Student: Our target is dipeptidyl-peptidase V, possibly just one domain of it.

Target sequence: MPIIGEGDKEPNDTYIAQLVANAQAAVDEVVRRGVTDRDHIAIGGHSYGAFMTANLLAHTRLFKAGIARSGAYNRTLTPFGFQAEERNYWQAQDVYQKMAPFNYADRIKDPILFIHGVDDNNSGTFPIQSERMFAAVKGLGGTARLVMLPNESHAYRARESIMTMLAESERWLEQTIGPAEQGKAKKKR

Starting nanobody: EVQLVESGGGLVQPGGSLTLSCAASGFTFPGDQMAWYRQAPGKKRELVAGITPGGIAFYMDSVKGRFTISRDNAKNSVYLQMNSLRAEDTAVYYCAAIALLGLILLLYWGQGTLVTVSS

Predicted starting complex, target first:
């Protein structure tokens, strides 16, 4: 993915615009191939994928639902860098603020499921990240659910925890996006 | 294109057993999670059981201990072994898949197979 910015730009100086463009292209391709239509697509991921999920729900309406596992949503809590970002918060405050989906929680209009381990000790993805992001979305009138997994860290290992994650994800997708509409190209114009 | 075709439904007496099968095709990415749902007359569709590509299974409380989900990845098939069947298990049973395309999640459904538990 080419990184394009204003003058002397770092990779993340235009992160949101690039993320949205890539997501739009992926959705357009899925729909063009007849895999589904635009009304039956969700987005989800773990760790950085959860960060991307929350940002895509905050900055687009491309997806009917999201599933975000063990993410970081407030970059002020990760002030000494994060993935692809070597500048600290005080060197690049605008980037940290623009990339944080927490700052755009009021724009999340599609349902989002947060899953997080209670004992997550990975730097940057402490459980407060999901607790506060959930509180923001709910308090602003959005549709959200939070599932906290006891005795789990950044990755989920216990059979019961994995079963809970899988069952919650199945139910979330069934009640939000429903079955894909496939096997038909869009009617032509 | 993903297709899910269920079979094995039918009429069975209470306490009986039945095995449902689901043949899956069109998957281009390994790692899809498979599940069974059911819809009784006049009720909403509900999740019954699911299974990961690696064989980790989960069950709703109403069927735990009586139903077993399994998969044969070489045959792209998923099975639901239903034992100790009750009248409350009467429903149309649907095979479902969650397909993962990068971060994109899609849900696919079969057309269903009817299970009737009656004397």
């Amino acid at each position: 993915m080419p990184i394009i910015g204003e003058g002397d730009k770092e990779p993340n100086d235009t992160y949101i615009a690039q993320l949205v463009a890539n997501a739009q292209a992926a959705v357009d391709e899925v729909v063009r191939r007849g895999v589904t239509d635009r009304d039956h697509i969700a987005i989800g991921g773990h760790s950085y994928g959860a960060f991307m999920t929350a940002n895509l729900l905050a900055h687009t309406r491309l997806f009917k639902a999201g599933i975000a596992r063990s993410g970081a949503y407030n970059r002020t809590l990760t002030p000494f860098g994060f993935q692809a970002e070597e500048r600290n918060y005080w060197q690049a405050q605008d980037v940290y603020q623009k990339m944080a989906p927490f700052n755009y929680a009021d724009r999340i209009k599609d349902p989002i499921l947060f899953i997080h381990g209670v004992d997550d000790n990975n730097s940057g993805t402490f459980p407060i990240q999901s607790e506060r992001m959930f509180a923001a979305v709910k308090g602003l009138g959005g549709t959200a659910r939070l599932v906290m997994l006891p005795n789990e860290s950044h990755a989920y290992r216990a059979r019961e925890s994995i079963m809970t994650m899988l069952a919650e994800s199945e139910r979330w997708l069934e009640q939000t996006i429903g079955p894909a509409e496939q096997g038909k190209a869009k009617k032509k114009r | 294109e993903v297709q899910l075709v269920e079979s094995g439904g039918g009429l069975v007496q209470p306490g009986g057993s039945l095995t449902l099968s689901c043949a899956a095709s069109g998957f281009t990415f390994p790692g899809d999670q498979m599940a069974w749902y059911r819809q009784a007359p006049g009720k909403k569709r509900e999740l019954v059981a699911g299974i990961t590509p690696g064989g980790i299974a989960f069950y709703m409380d109403s069927v735990k201990g009586r139903f077993t989900i399994s998969r044969d990845n070489a045959k792209n098939s998923v099975y639901l072994q239903m034992n100790s069947l009750r009248a409350e298990d009467t429903a149309v049973y649907y095979c479902a898949a969650i397909a993962l395309l990068g971060l994109i999640l899609l849900l696919y459904w079969g057309q269903g197979t009817l299970v009737t538990v009656s004397s």

Where does the nanobody sit?

Tutor: Its CDR3 loop pairs with the target strand at A42 to G44, while its other loops and framework cover the target helix from I162 to I177. Numbering is sequential along each chain, without an antibody scheme. All structures and binding outcomes here are computed, not measured.

Student: Binder A35 only grazes target E170. What does the replacement A35V do?

Tutor: Predicted binding is essentially unchanged. Valine rests against E170, apparently adding little. The template, meaning the best design so far, remains the starting sequence.

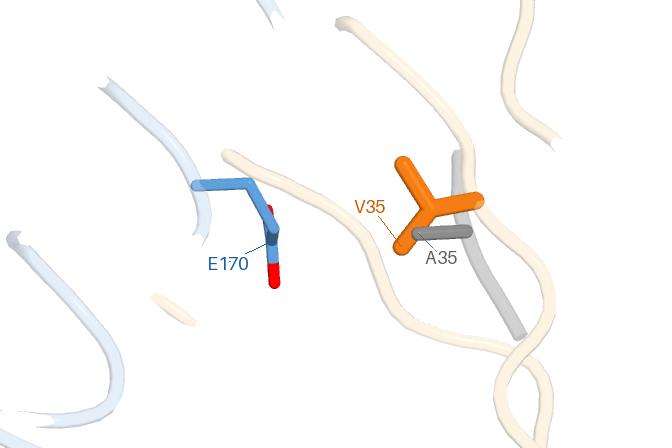
A35V beside target E170, with the old side chain gray, the new one orange and the target blue. Dashes in these pictures mark polar contacts in a single prediction; the text goes by what most predictions agree on, which may be fewer bonds.

Student: Binder L106 lies against target T36 and I41. How does L106S fare?

Tutor: This candidate underperforms in silico. Serine keeps T36 but loses I41, probably because it is too small and polar to cover that hydrophobic side chain.

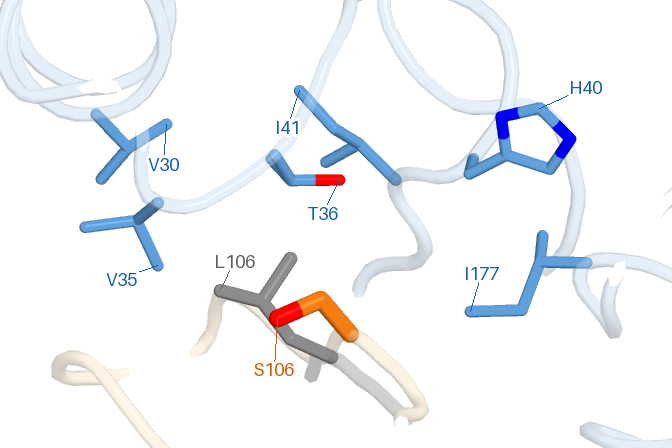
L106S with target V30, V35, T36, H40, I41 and I177.

Student: What about L103E? The leucine touches target I43, G44, G49 and M52, and shares a backbone hydrogen bond with G44.

Tutor: The predicted effect is neutral, so leucine stays. Glutamate retains only the I43 contact and the backbone bond, suggesting that main-chain pairing matters more here than side-chain packing.

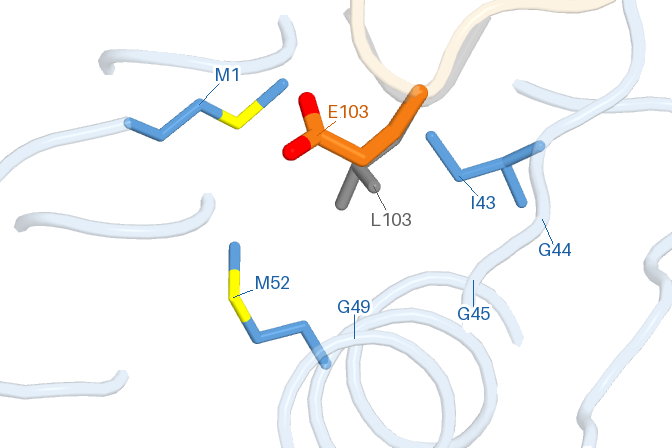
L103E with target I43, G44, G49 and M52.

Student: Binder Q33 contacts target L166 and E170, hydrogen-bonding to the latter. And Q33L?

Tutor: It is predicted to impair binding. Leucine still meets L166, but its side chain cannot hydrogen-bond to E170, which likely explains the cost.

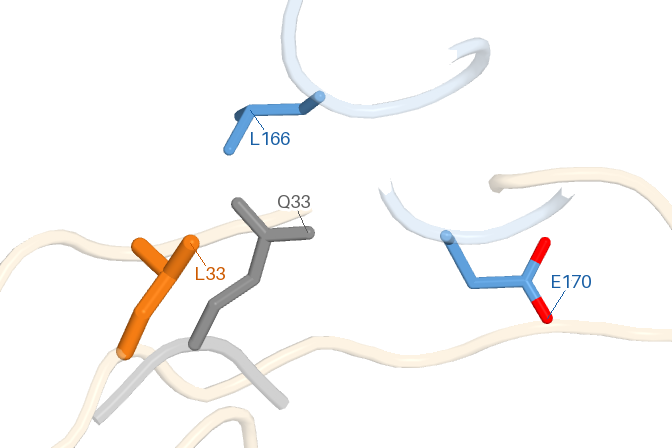
Q33L beside target L166 and E170.

Student: Binder L105 pairs its backbone with target A42 and nestles against A42, I43, I67 and L173. What happens with L105I?

Tutor: That gives a predicted gain and becomes the template. Isoleucine keeps everything except I67, so the contacts don't explain the improvement. Its beta-branched side chain may favor the extended shape needed for strand pairing.

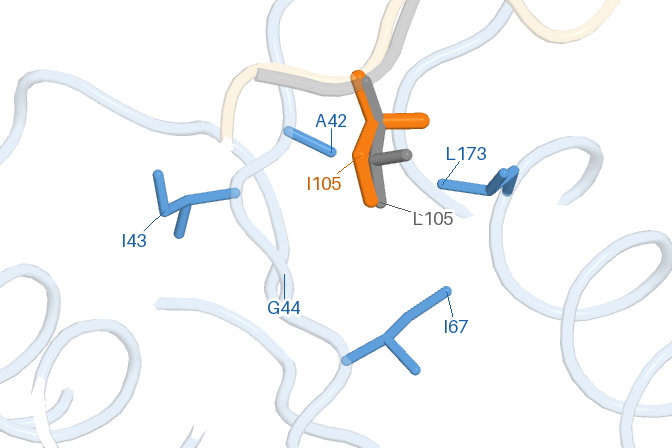
L105I with target A42, I43, G44, I67 and L173.

Student: Back at binder A35, on the fringe of target E170, what does A35Y do?

Tutor: The predicted effect is negative. Tyrosine reaches E170, but binder Q33 loses its hydrogen bond to that residue, and binder Y37 its bond to the E170 backbone. Since valine is tolerated, the larger ring probably crowds these neighbors.

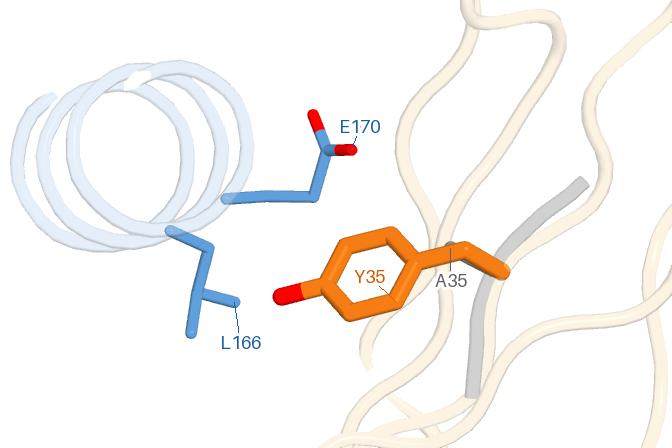
A35Y beside target L166 and E170.

Student: Binder I105 now touches target A42, I43 and L173. How does I105V compare?

Tutor: It underperforms the template in silico, despite keeping those partners and the backbone bond. Valine is also beta-branched, so branching alone is insufficient. Isoleucine may combine a suitable shape with enough bulk.

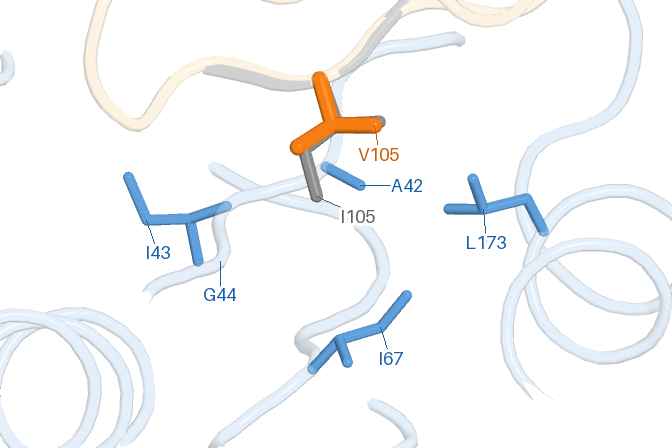
I105V with target A42, I43, G44, I67 and L173.

Student: Binder F58 covers target M163, L166 and A167. What about F58I?

Tutor: The result is a predicted loss. Isoleucine misses A167, and binder Y37 loses its bond to the target E170 backbone. A broad aromatic ring seems better suited to this helix face.

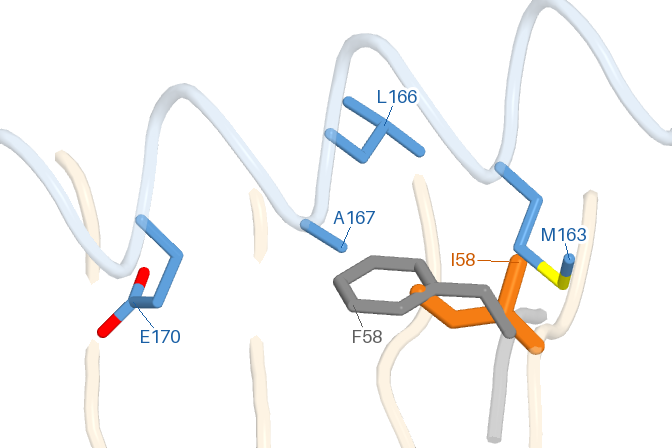
F58I with target M163, L166, A167 and E170.

Student: Binder I56 leans on target I162. What follows from I56R?

Tutor: This candidate roughly matches the template in silico and is not kept. Arginine leaves I162 and sits near target R159. Like charges should repel, though new hydrogen bonds from binder Q39 and R45 might compensate.

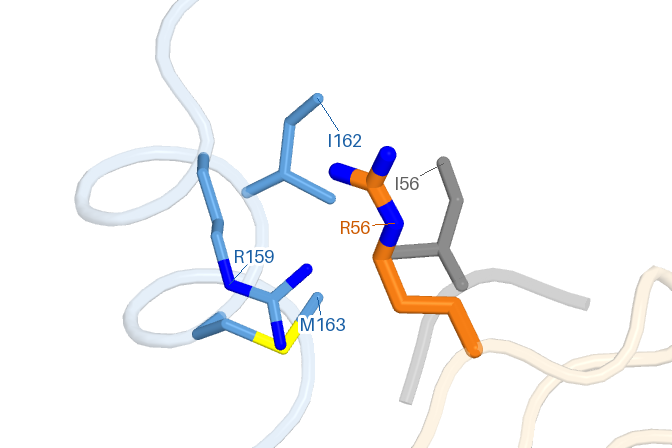
I56R with target R159, I162 and M163.

Student: And L106Q, replacing the leucine against target T36 and I41?

Tutor: Binding is predicted to suffer. Like serine, glutamine keeps T36 and loses I41. Polar residues of different lengths share this loss, suggesting that the position needs hydrophobic character.

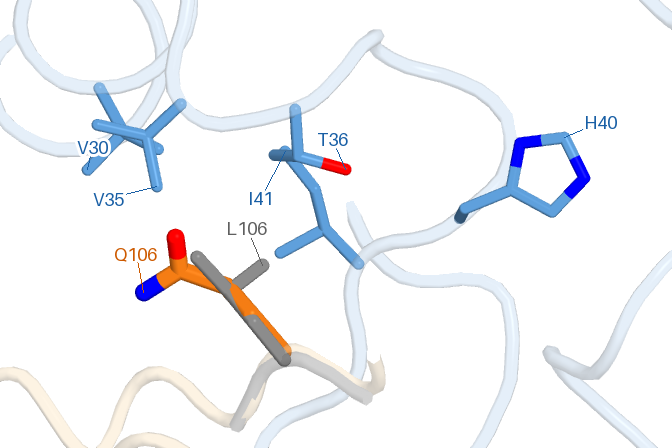
L106Q with target V30, V35, T36, H40 and I41.

Student: Binder G31, in CDR1, has no lasting contact with the target. What does G31P do?

Tutor: It outperforms the template in silico and is carried forward with L105I. Proline makes no lasting contact either, but binder Q33 gains a hydrogen bond to the target L166 backbone, and binder A35 and Y37 settle against target E170. Proline restricts backbone motion, so it may hold the loop in a useful shape.

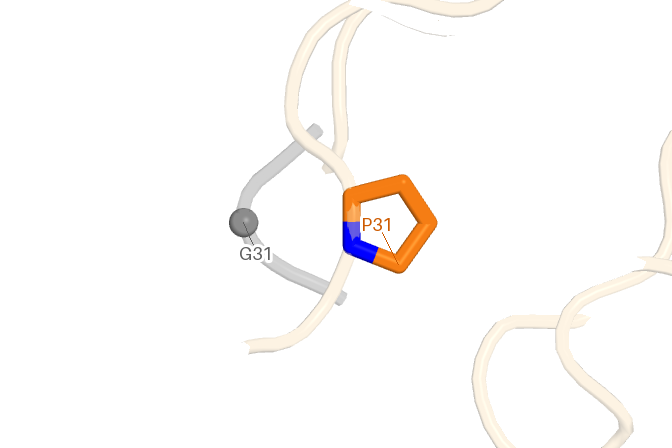
G31P, with the old binder overlaid on the new pose and no target residue near enough to draw.

Student: Binder A96 just brushes target E170. How about A96R?

Tutor: It is predicted to impair binding. Arginine forms a salt bridge with E170, but the neighboring contacts that came with proline disappear. The long side chain probably disrupts more than its charge pairing repays.

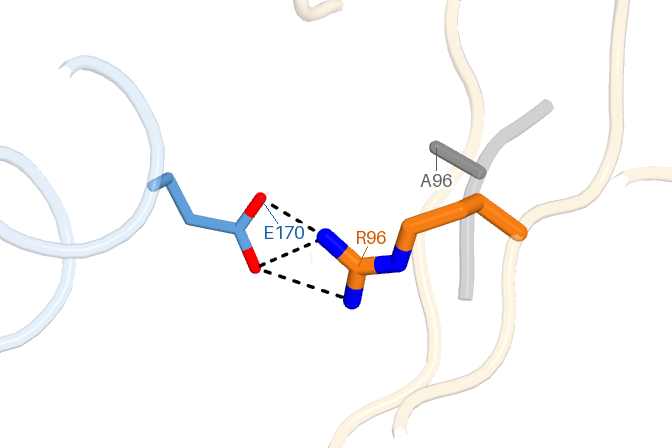
A96R beside target E170.

Student: Binder Y108 hydrogen-bonds to the target V35 backbone and touches A180 and Q182. What happens with Y108D?

Tutor: Little changes in predicted binding, and tyrosine stays. Aspartate has no persistent partner, while binder R45 picks up target E174 and P179. Either the tyrosine contributes little or those contacts offset its removal.

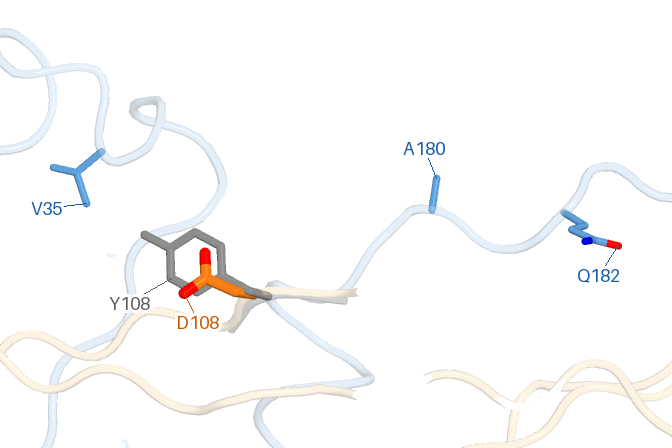
Y108D with target V35, A180 and Q182.

Student: Binder L107 currently touches target L173 and shares a backbone bond with A180. And L107Y?

Tutor: This replacement is predicted to improve binding and joins the template. The A180 bond goes, but tyrosine hydrogen-bonds to target E170 and lies along E170, L173, E174, I177 and G178. Binder R45 also engages target E174 and P179. A ring tipped with a hydroxyl plausibly suits this partly hydrophobic, partly acidic surface.

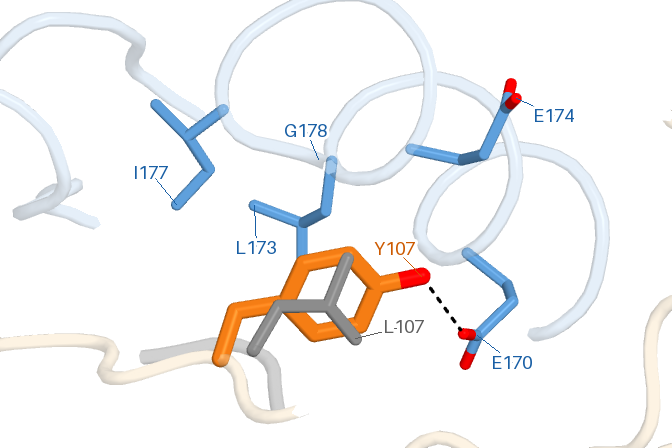
L107Y with target E170, L173, E174, I177 and G178.

Student: Binder I104 meets target A26 and F63. What does I104L do?

Tutor: It comes out about level in silico, so isoleucine remains. Leucine adds target V30 and I41 to those partners, showing that extra contacts need not improve a prediction.

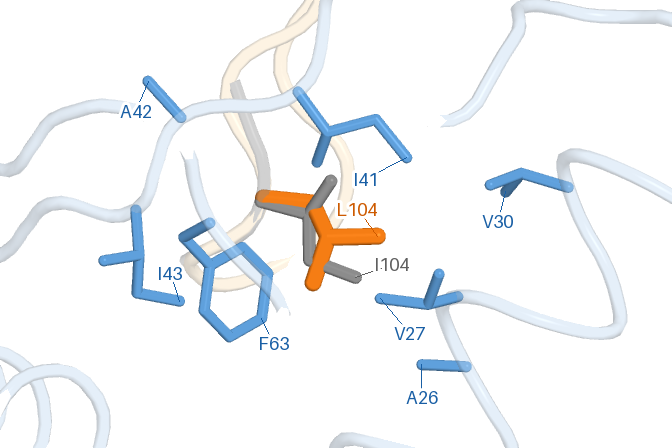
I104L with target A26, V30, I41 and F63.

Student: What about I56E, replacing the isoleucine against target I162?

Tutor: There is no clear predicted change, and the template stands. Glutamate trades I162 for a salt bridge with target R159. With either charge tolerated, this position seems to matter little.

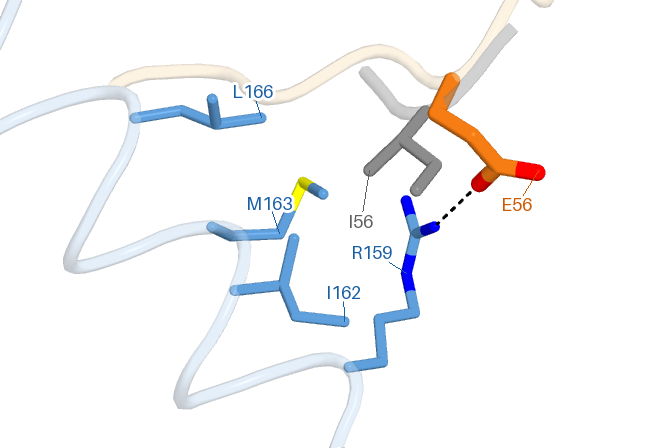
I56E with target R159, I162, M163 and L166.

Student: Which candidate is best overall?

Tutor: G31P/L105I/L107Y, which far outperforms the start in silico and has a confidently predicted interface.

Its sequence: EVQLVESGGGLVQPGGSLTLSCAASGFTFPPDQMAWYRQAPGKKRELVAGITPGGIAFYMDSVKGRFTISRDNAKNSVYLQMNSLRAEDTAVYYCAAIALLGLIILYYWGQGTLVTVSS

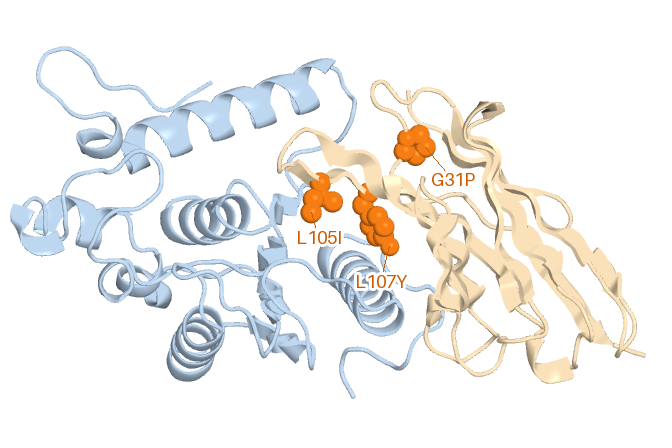
The whole final complex, with the target pale blue, the binder pale orange and the side chains of G31P/L105I/L107Y as orange spheres.

Student: So what does this target want from a binder?

Tutor: Along the target strand, the predictions favor backbone pairing through binder positions 103 and 105, with isoleucine at 105 and a hydrophobic residue such as leucine at 106. Against the helix, they favor an aromatic ring at binder 58 and hydrogen bonds from binder Q33, Y37 and Y107 to target E170, perhaps supported by proline at binder 31.

The side chains at binder 56, 103, 104 and 108 appear more forgiving. The predictions argue against polar residues at 106, smaller ones at 58 or 105, losing the hydrogen bond at 33, and crowding target E170 with bulky residues at binder 35 or 96, even for a salt bridge.